Interviewer: What is the target?

Designer: A bacterial tRNA-specific adenosine deaminase, an enzyme that converts adenosine to inosine in tRNA.

Interviewer: Its sequence is: MFSDDYFMEIALNLAEEAAEDGEIPVGAVVVCRNRIIGKGRNQTEQFKDVTAHAEMLAITAATQYLGGKYLTDCTLYVTLEPCVMCAGALFWTQLGRLVIGAPDPKRGYSRIESLLLHPKTRLETGVLASESQDLLTKFFRRLRT

The starting design, a 63-residue minibinder, is: GVDPQAVFDAFAAYLMGREDRSLNPVQLIAKKFGMTEDEVDEFNRENGDFFMAKMIQFMKANQ

Co-folded model of the target and the binder:
């Protein structure tokens, strides 16, 4: 049995790959029945596509793997709290469980007092949060210098 | 029937803060279009490709 820490670690490795590519270090994996069926990392600069967020790439891959559009039995692990637009996309997938690493007080969906996630989506936060935050802090410190 | 574009427009208004935030999006759509919450979920499933494409377009338009 694989833990939430195990899958978040894999998402963190993807975030690190994004940082190595000069992208904001966000990683995501979709897991269904203990199997990773979608992976993503931030690639907005590489793809010249403002929607190429880690979570969008991961859920797109997962829905393609399943031959359908619904992630009701799946968990998304994402290293950084999704923005409101990505959380809106997750609503349409009817995601079963969302596991977040670090909060995002500037762009996270929770800034809005809306019940934006589907009411059946279970939410867990803070999984490997310090690791996710350290990676973001290191990345943005480097850009300022 | 219910027009999927009209449903997405209501959801987009919700994202933009133009709707009652005391309701979740399932409840909002149910109320606006005279559906049960189960009917909303089924309608969203039946039109899932449409809604995802519209969501991507919406994200691009609001950058």
């Amino acid at each position: 049995m694989f833990s939430d820490d195990y899958f978040m670690e894999i998402a963190l490795n993807l975030a690190e790959e994004a940082a190595e590519d000069g992208e904001i270090p966000v990683g995501a994996v979709v897991v269904c029945r203990n199997r990773i069926i979608g992976k993503g990392r931030n690639q907005t600069e590489q793809f010249k596509d403002v929607t190429a967020h880690a979570e969008m790439l991961a859920i797109t891959a997962a829905t393609q793997y399943l031959g359908g559009k619904y992630l009701t039995d799946c968990t998304l692990y994402v290293t950084l709290e999704p923005c409101v637009m990505c959380a809106g996309a997750l609503f349409w997938t009817q995601l079963g469980r969302l596991v977040i690493g670090a909060p995002d007080p500037k762009r996270g969906y929770s800034r809005i007092e809306s019940l934006l996630l589907h009411p059946k989506t279970r939410l867990e936060t803070g999984v490997l949060a310090s690791e996710s935050q350290d990676l973001l802090t290191k990345f943005f410190r480097r850009l300022r210098t | 029937g219910v027009d999927p574009q009209a449903v997405f427009d209501a959801f987009a208004a919700y994202l933009m803060g133009r709707e009652d935030r005391s309701l979740n999006p399932v409840q909002l759509i149910a109320k606006k279009f005279g559906m049960t919450e189960d009917e909303v979920d089924e309608f969203n499933r039946e039109n899932g490709d449409f809604f995802m494409a519209k969501m991507i377009q919406f994200m691009k338009a609001n950058q």

Where is the site?

Designer: It centers on a largely hydrophobic target helix bearing M85, F91 and W92. Target loops surround it, including those around T51, Y70 and L116. Every structure and change in binding we discuss is computed, and none is confirmed by measurement.

Interviewer: Taking the starting design as the current lead, is binding better after N24H with R45E, or not?

Designer: Not. It's predicted to be worse. The binder's loop residue N24 rests against target L115 and P119, while its R45, in helix 3, hydrogen-bonds to Y70 and Q94. The mutant has no reliable placement, and either the new ring or the reversed charge could be responsible.

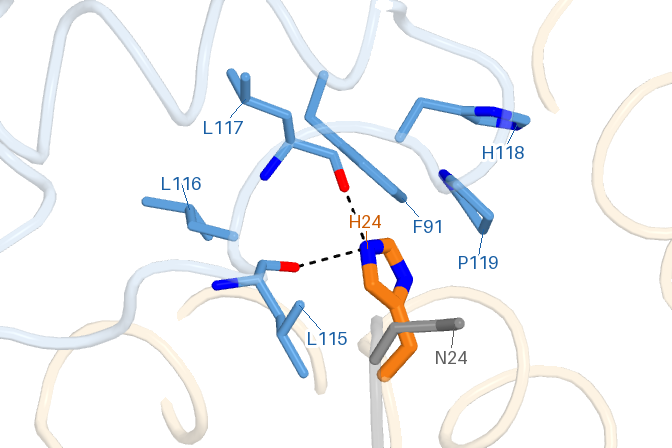
N24H near target L115 and P119, with the old side chain gray, the new one orange and target residues blue. Each close-up shows one of several predicted models, with close polar atoms joined by dashes; the description keeps to bonds found in a majority of the models.

Interviewer: Is the M52G mutant going to bind the target worse?

Designer: Yes, worse in the prediction. Binder M52, in helix 3, touches target A89. Glycine removes that side chain and may loosen the helix, which could explain why the binding position becomes uncertain.

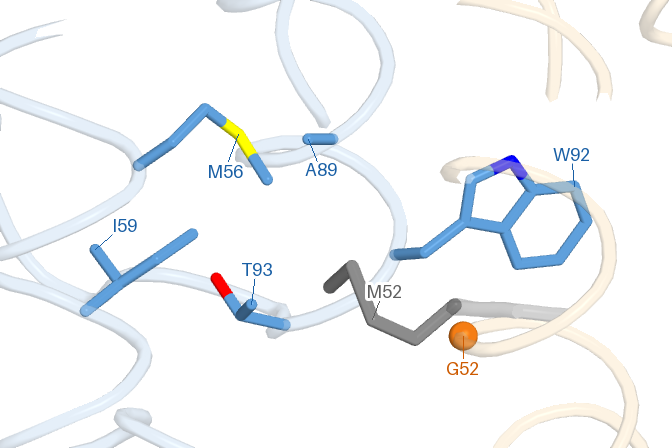
M52G beside target A89, W92 and T93.

Interviewer: Claim: F11L with R45T makes a better binder than the current lead. Agree or disagree?

Designer: Disagree; it's expected to bind worse. Binder F11, in helix 1, nestles among target G88, F91, W92 and L116. Leucine offers less surface, and threonine lacks arginine's reach toward Y70 and Q94. No convincing complex emerges, and the two effects can't be separated.

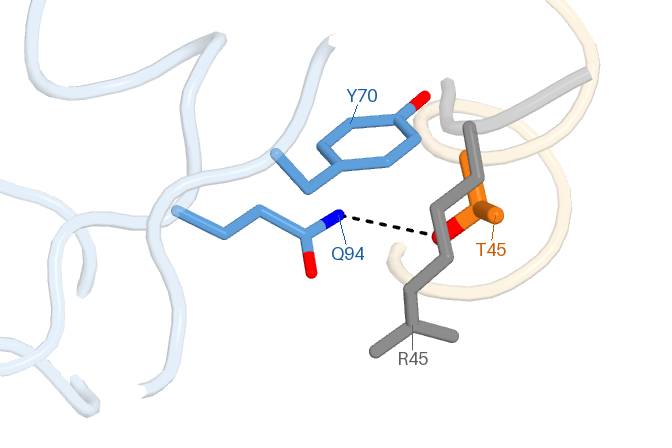
R45T beside target Y70 and Q94.

Interviewer: True or false: relative to the current lead, I29V with D41P would favor binding.

Designer: False; it's predicted to disfavor binding. Binder I29, in helix 2, only grazes target W92, while D41, in helix 3, hydrogen-bonds to H118 and, through its backbone, Q94. Proline lacks the carboxylate and can distort a helix, but this mutant docks unreliably and isolates neither change.

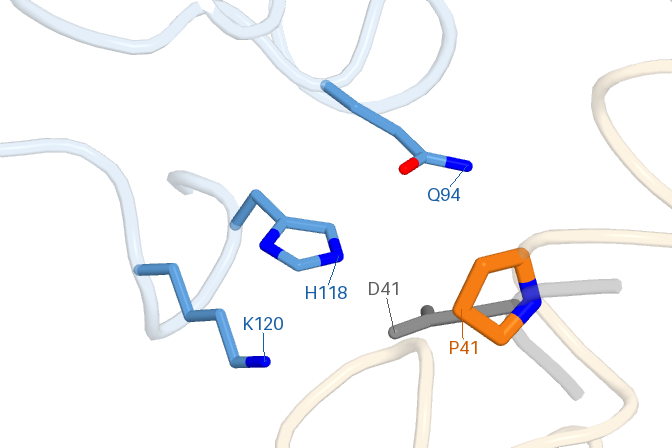
D41P near target Q94, H118 and K120.

Interviewer: Is binding better after F8E, or not?

Designer: Not. The prediction is worse, with no dependable placement. Binder F8, in helix 1, lies against target W92, and a charged glutamate is probably a poor partner for that broad ring.

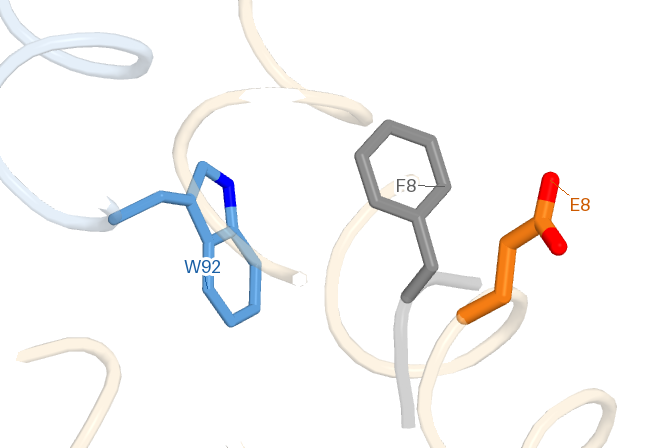
F8E near target W92, with the mutant laid onto the earlier design's pose.

Interviewer: Is the mutant with N24W and V26F going to bind worse?

Designer: Yes, it's predicted to. Binder N24 meets target L115 and P119, and V26, in helix 2, fits against F91, H118 and P119. Either large ring might crowd that corner, though the modelled complex is too uncertain to show it.

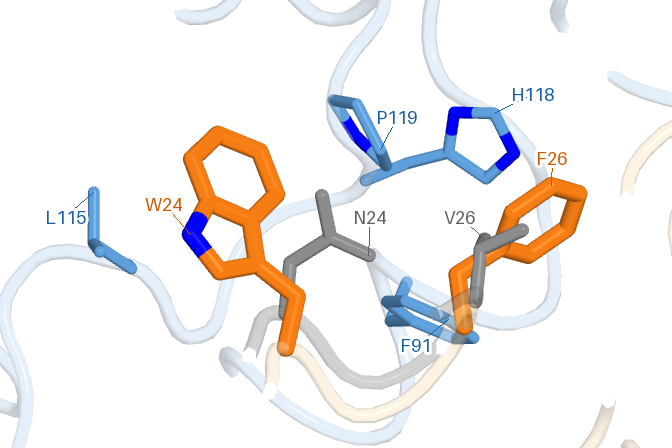
N24W and V26F near target F91, L115, H118 and P119.

Interviewer: Claim: F8L is a better binder than the current lead. Agree or disagree?

Designer: Disagree; predicted binding is worse, and the placement is again doubtful. Leucine keeps the position hydrophobic, so with glutamate also faring worse, I infer that target W92 prefers phenylalanine's size or flat face here.

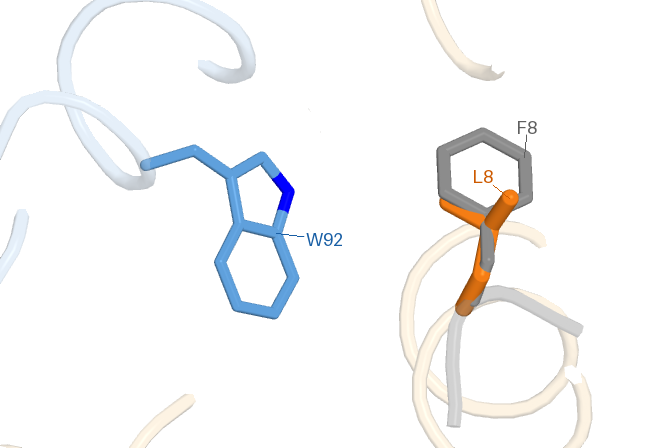
F8L beside target W92.

Interviewer: True or false: F51Y would favor binding.

Designer: True, and by a large predicted margin, so it becomes the current lead. Binder position 51, in helix 3, presses on target W92 with either ring. The added hydroxyl shows no new hydrogen bond, and binder R21 and M52 lose touch with target S114 and A89, respectively. The contacts don't explain this gain.

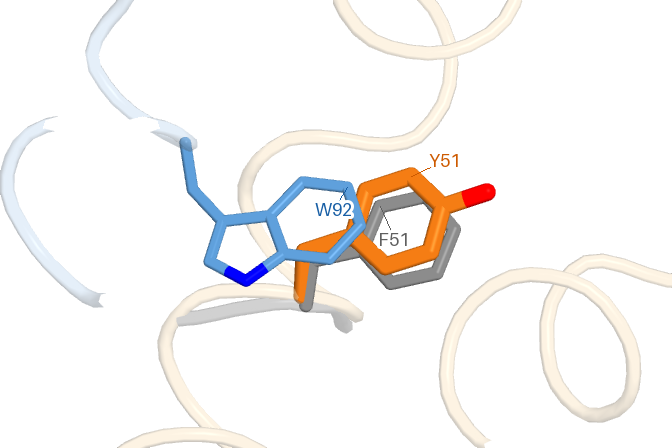
F51Y beside target W92.

Interviewer: On that new lead, is binding better after V26F alone, or not?

Designer: Not. It's predicted to be far worse, without a credible docked arrangement. The binder's valine sits against target F91, H118 and P119, and that space probably can't accommodate a phenyl ring.

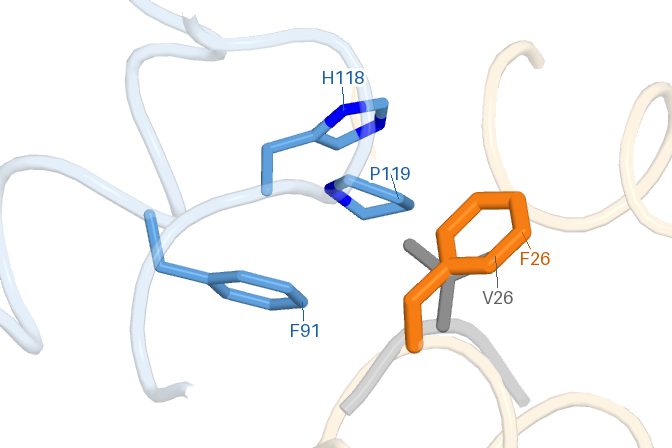
V26F near target F91, H118 and P119.

Interviewer: Is N24H on its own going to bind worse?

Designer: Yes, worse as computed. The histidine keeps target P119, trades L115 for F91 and hydrogen-bonds to the L117 backbone. But binder P25 loses target L116, and V26 loses H118. The new bond seems to come at the expense of neighboring packing.

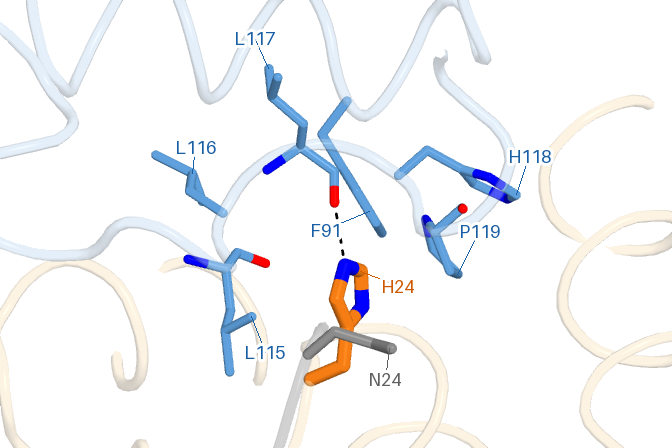
N24H among target F91 and L115 through P119.

Interviewer: Claim: N44Y is a better binder than the current lead. Agree or disagree?

Designer: Disagree; it's expected to bind far worse. Binder N44, in helix 3, already touches target W92. Tyrosine may be too bulky there, although the mutant can't be placed well enough to confirm a clash.

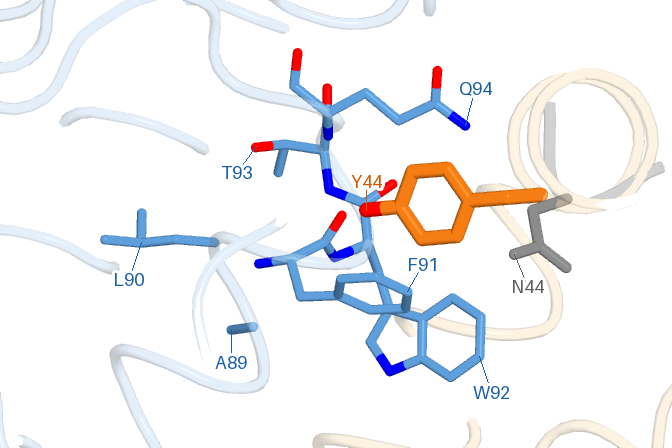
N44Y near target F91, W92 and Q94, with the mutant laid onto the earlier design's pose.

Interviewer: True or false: M59F would favor binding.

Designer: True, by prediction, and it joins F51Y in the current lead. Binder M59, late in helix 3, contacts target T51, M56 and M85. Phenylalanine keeps T51 and M85, gives up M56 in this model, and reaches H53 and C86. The broad, rigid ring probably fills this recess more fully.

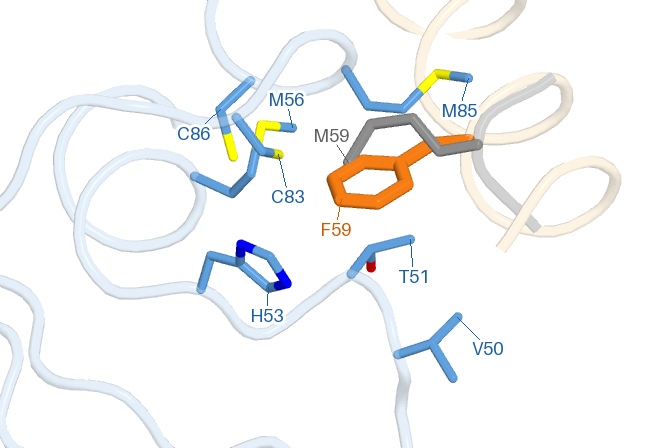
M59F among target T51, H53, M56, M85 and C86.

Interviewer: Is binding better after K60R, or not?

Designer: Not better; it's predicted to be about the same, so the current lead stays. At the binder's helix 3 end, arginine keeps lysine's contact with target T51 and adds a salt bridge to D49. Binder R45 also regains a backbone hydrogen bond to target Y70. Competition from water may limit what the salt bridge is worth.

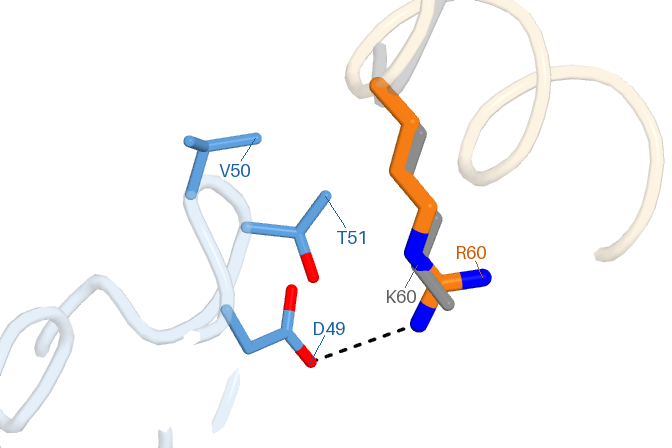
K60R beside target D49, V50 and T51.

Interviewer: Is the mutant with I56H and K60R going to bind worse?

Designer: No, it's predicted to bind better, and both changes enter the current lead. Binder I56, in helix 3, only skims target T51 and M56, whereas histidine settles against both. R60 again pairs with target D49. Since K60R alone made little difference, the histidine's closer fit probably supplies the gain, though it may need the arginine alongside.

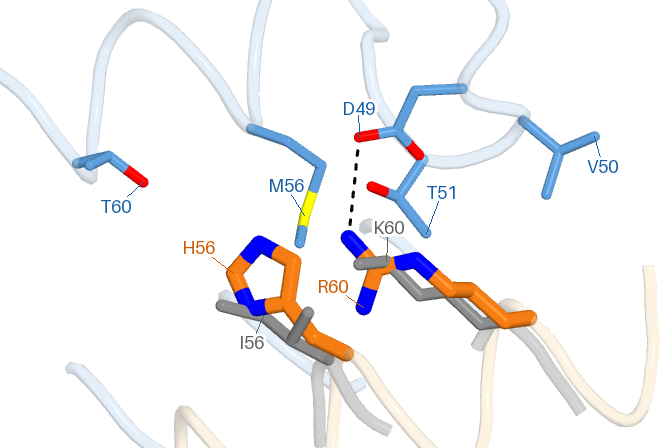
I56H and K60R near target D49, T51 and M56.

Interviewer: Claim: F58K is a better binder than the current lead. Agree or disagree?

Designer: Disagree; modelled binding is worse. Binder F58, in helix 3, covers target M85, while lysine finds no lasting partner. Neighboring F59 also loses target T51, H53 and M56. Binder L15 and M52 pick up target V84 and A89, respectively, but apparently don't compensate. F58 may help seat this end of the helix.

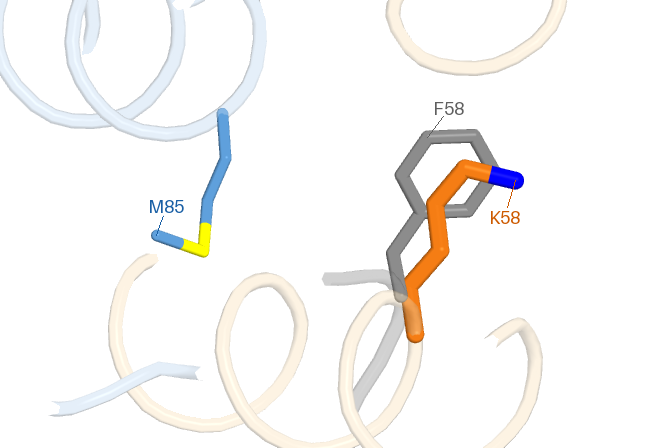
F58K beside target M85.

Interviewer: True or false: R45K would favor binding.

Designer: False; predicted binding is essentially unaffected, so the current lead keeps arginine. Lysine loses the hydrogen bonds to target Y70 and Q94 but still lies along both. That suggests a long, positively charged side chain matters more than those particular bonds.

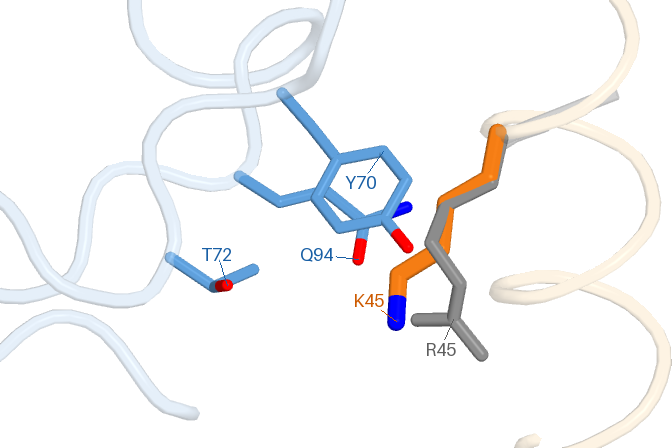
R45K near target Y70, T72 and Q94.

Interviewer: Is binding better after F59V, or not?

Designer: Not. It's computed to be far worse. Valine retains target T51 and M85 but loses H53, M56 and C86, while binder R60 gains a hydrogen bond to T51. The short side chain probably leaves the recess underfilled.

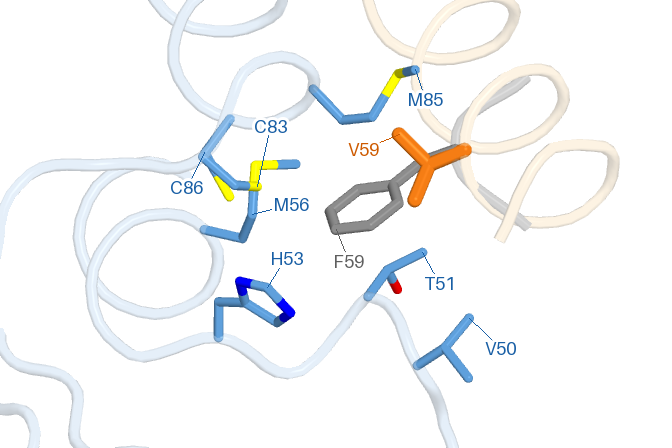
F59V among target T51, H53, M56, M85 and C86.

Interviewer: Is the F59H mutant going to bind worse?

Designer: Yes, worse in the prediction. Histidine also keeps only target T51 and M85. Binder H56 loses target M56, although binder N62 picks up M85. A smaller, more polar ring seems unable to replace phenylalanine here.

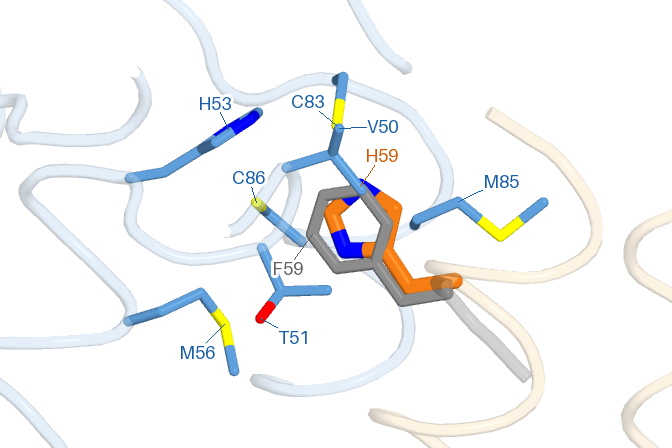
F59H among target T51, H53, M56, M85 and C86.

Interviewer: Which design comes out best overall?

Designer: The one carrying F51Y, I56H, M59F and K60R. It's predicted to bind far better than the start, with a confidently modelled interface.

Its sequence is: GVDPQAVFDAFAAYLMGREDRSLNPVQLIAKKFGMTEDEVDEFNRENGDFYMAKMHQFFRANQ

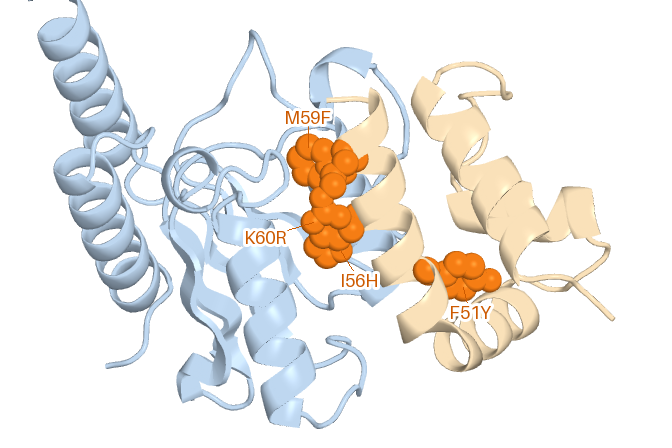
The final complex, with the target pale blue, the binder pale orange and side chains differing from the start as orange spheres.

Interviewer: So what does this target want from a binder?

Designer: The predictions favor aromatic cover for target W92, with phenylalanine at binder position 8 and tyrosine at 51. Binder F11 and M55 complete that hydrophobic center, though neither was changed alone. Around target M85, they favor phenylalanine at binder positions 58 and 59, with H56 and R60 together facing the T51 loop. Binder position 45 takes arginine or lysine against target Y70 and Q94.

They favor keeping the compact N24, V26 and N44 on the binder, where rings lower predicted binding. They also argue against charges at 8 or 58, glycine at 52, and smaller side chains at 8 or 59. Overall, the predictions favor close, well-matched packing, and an extra hydrogen bond or salt bridge alone is no assurance of improvement.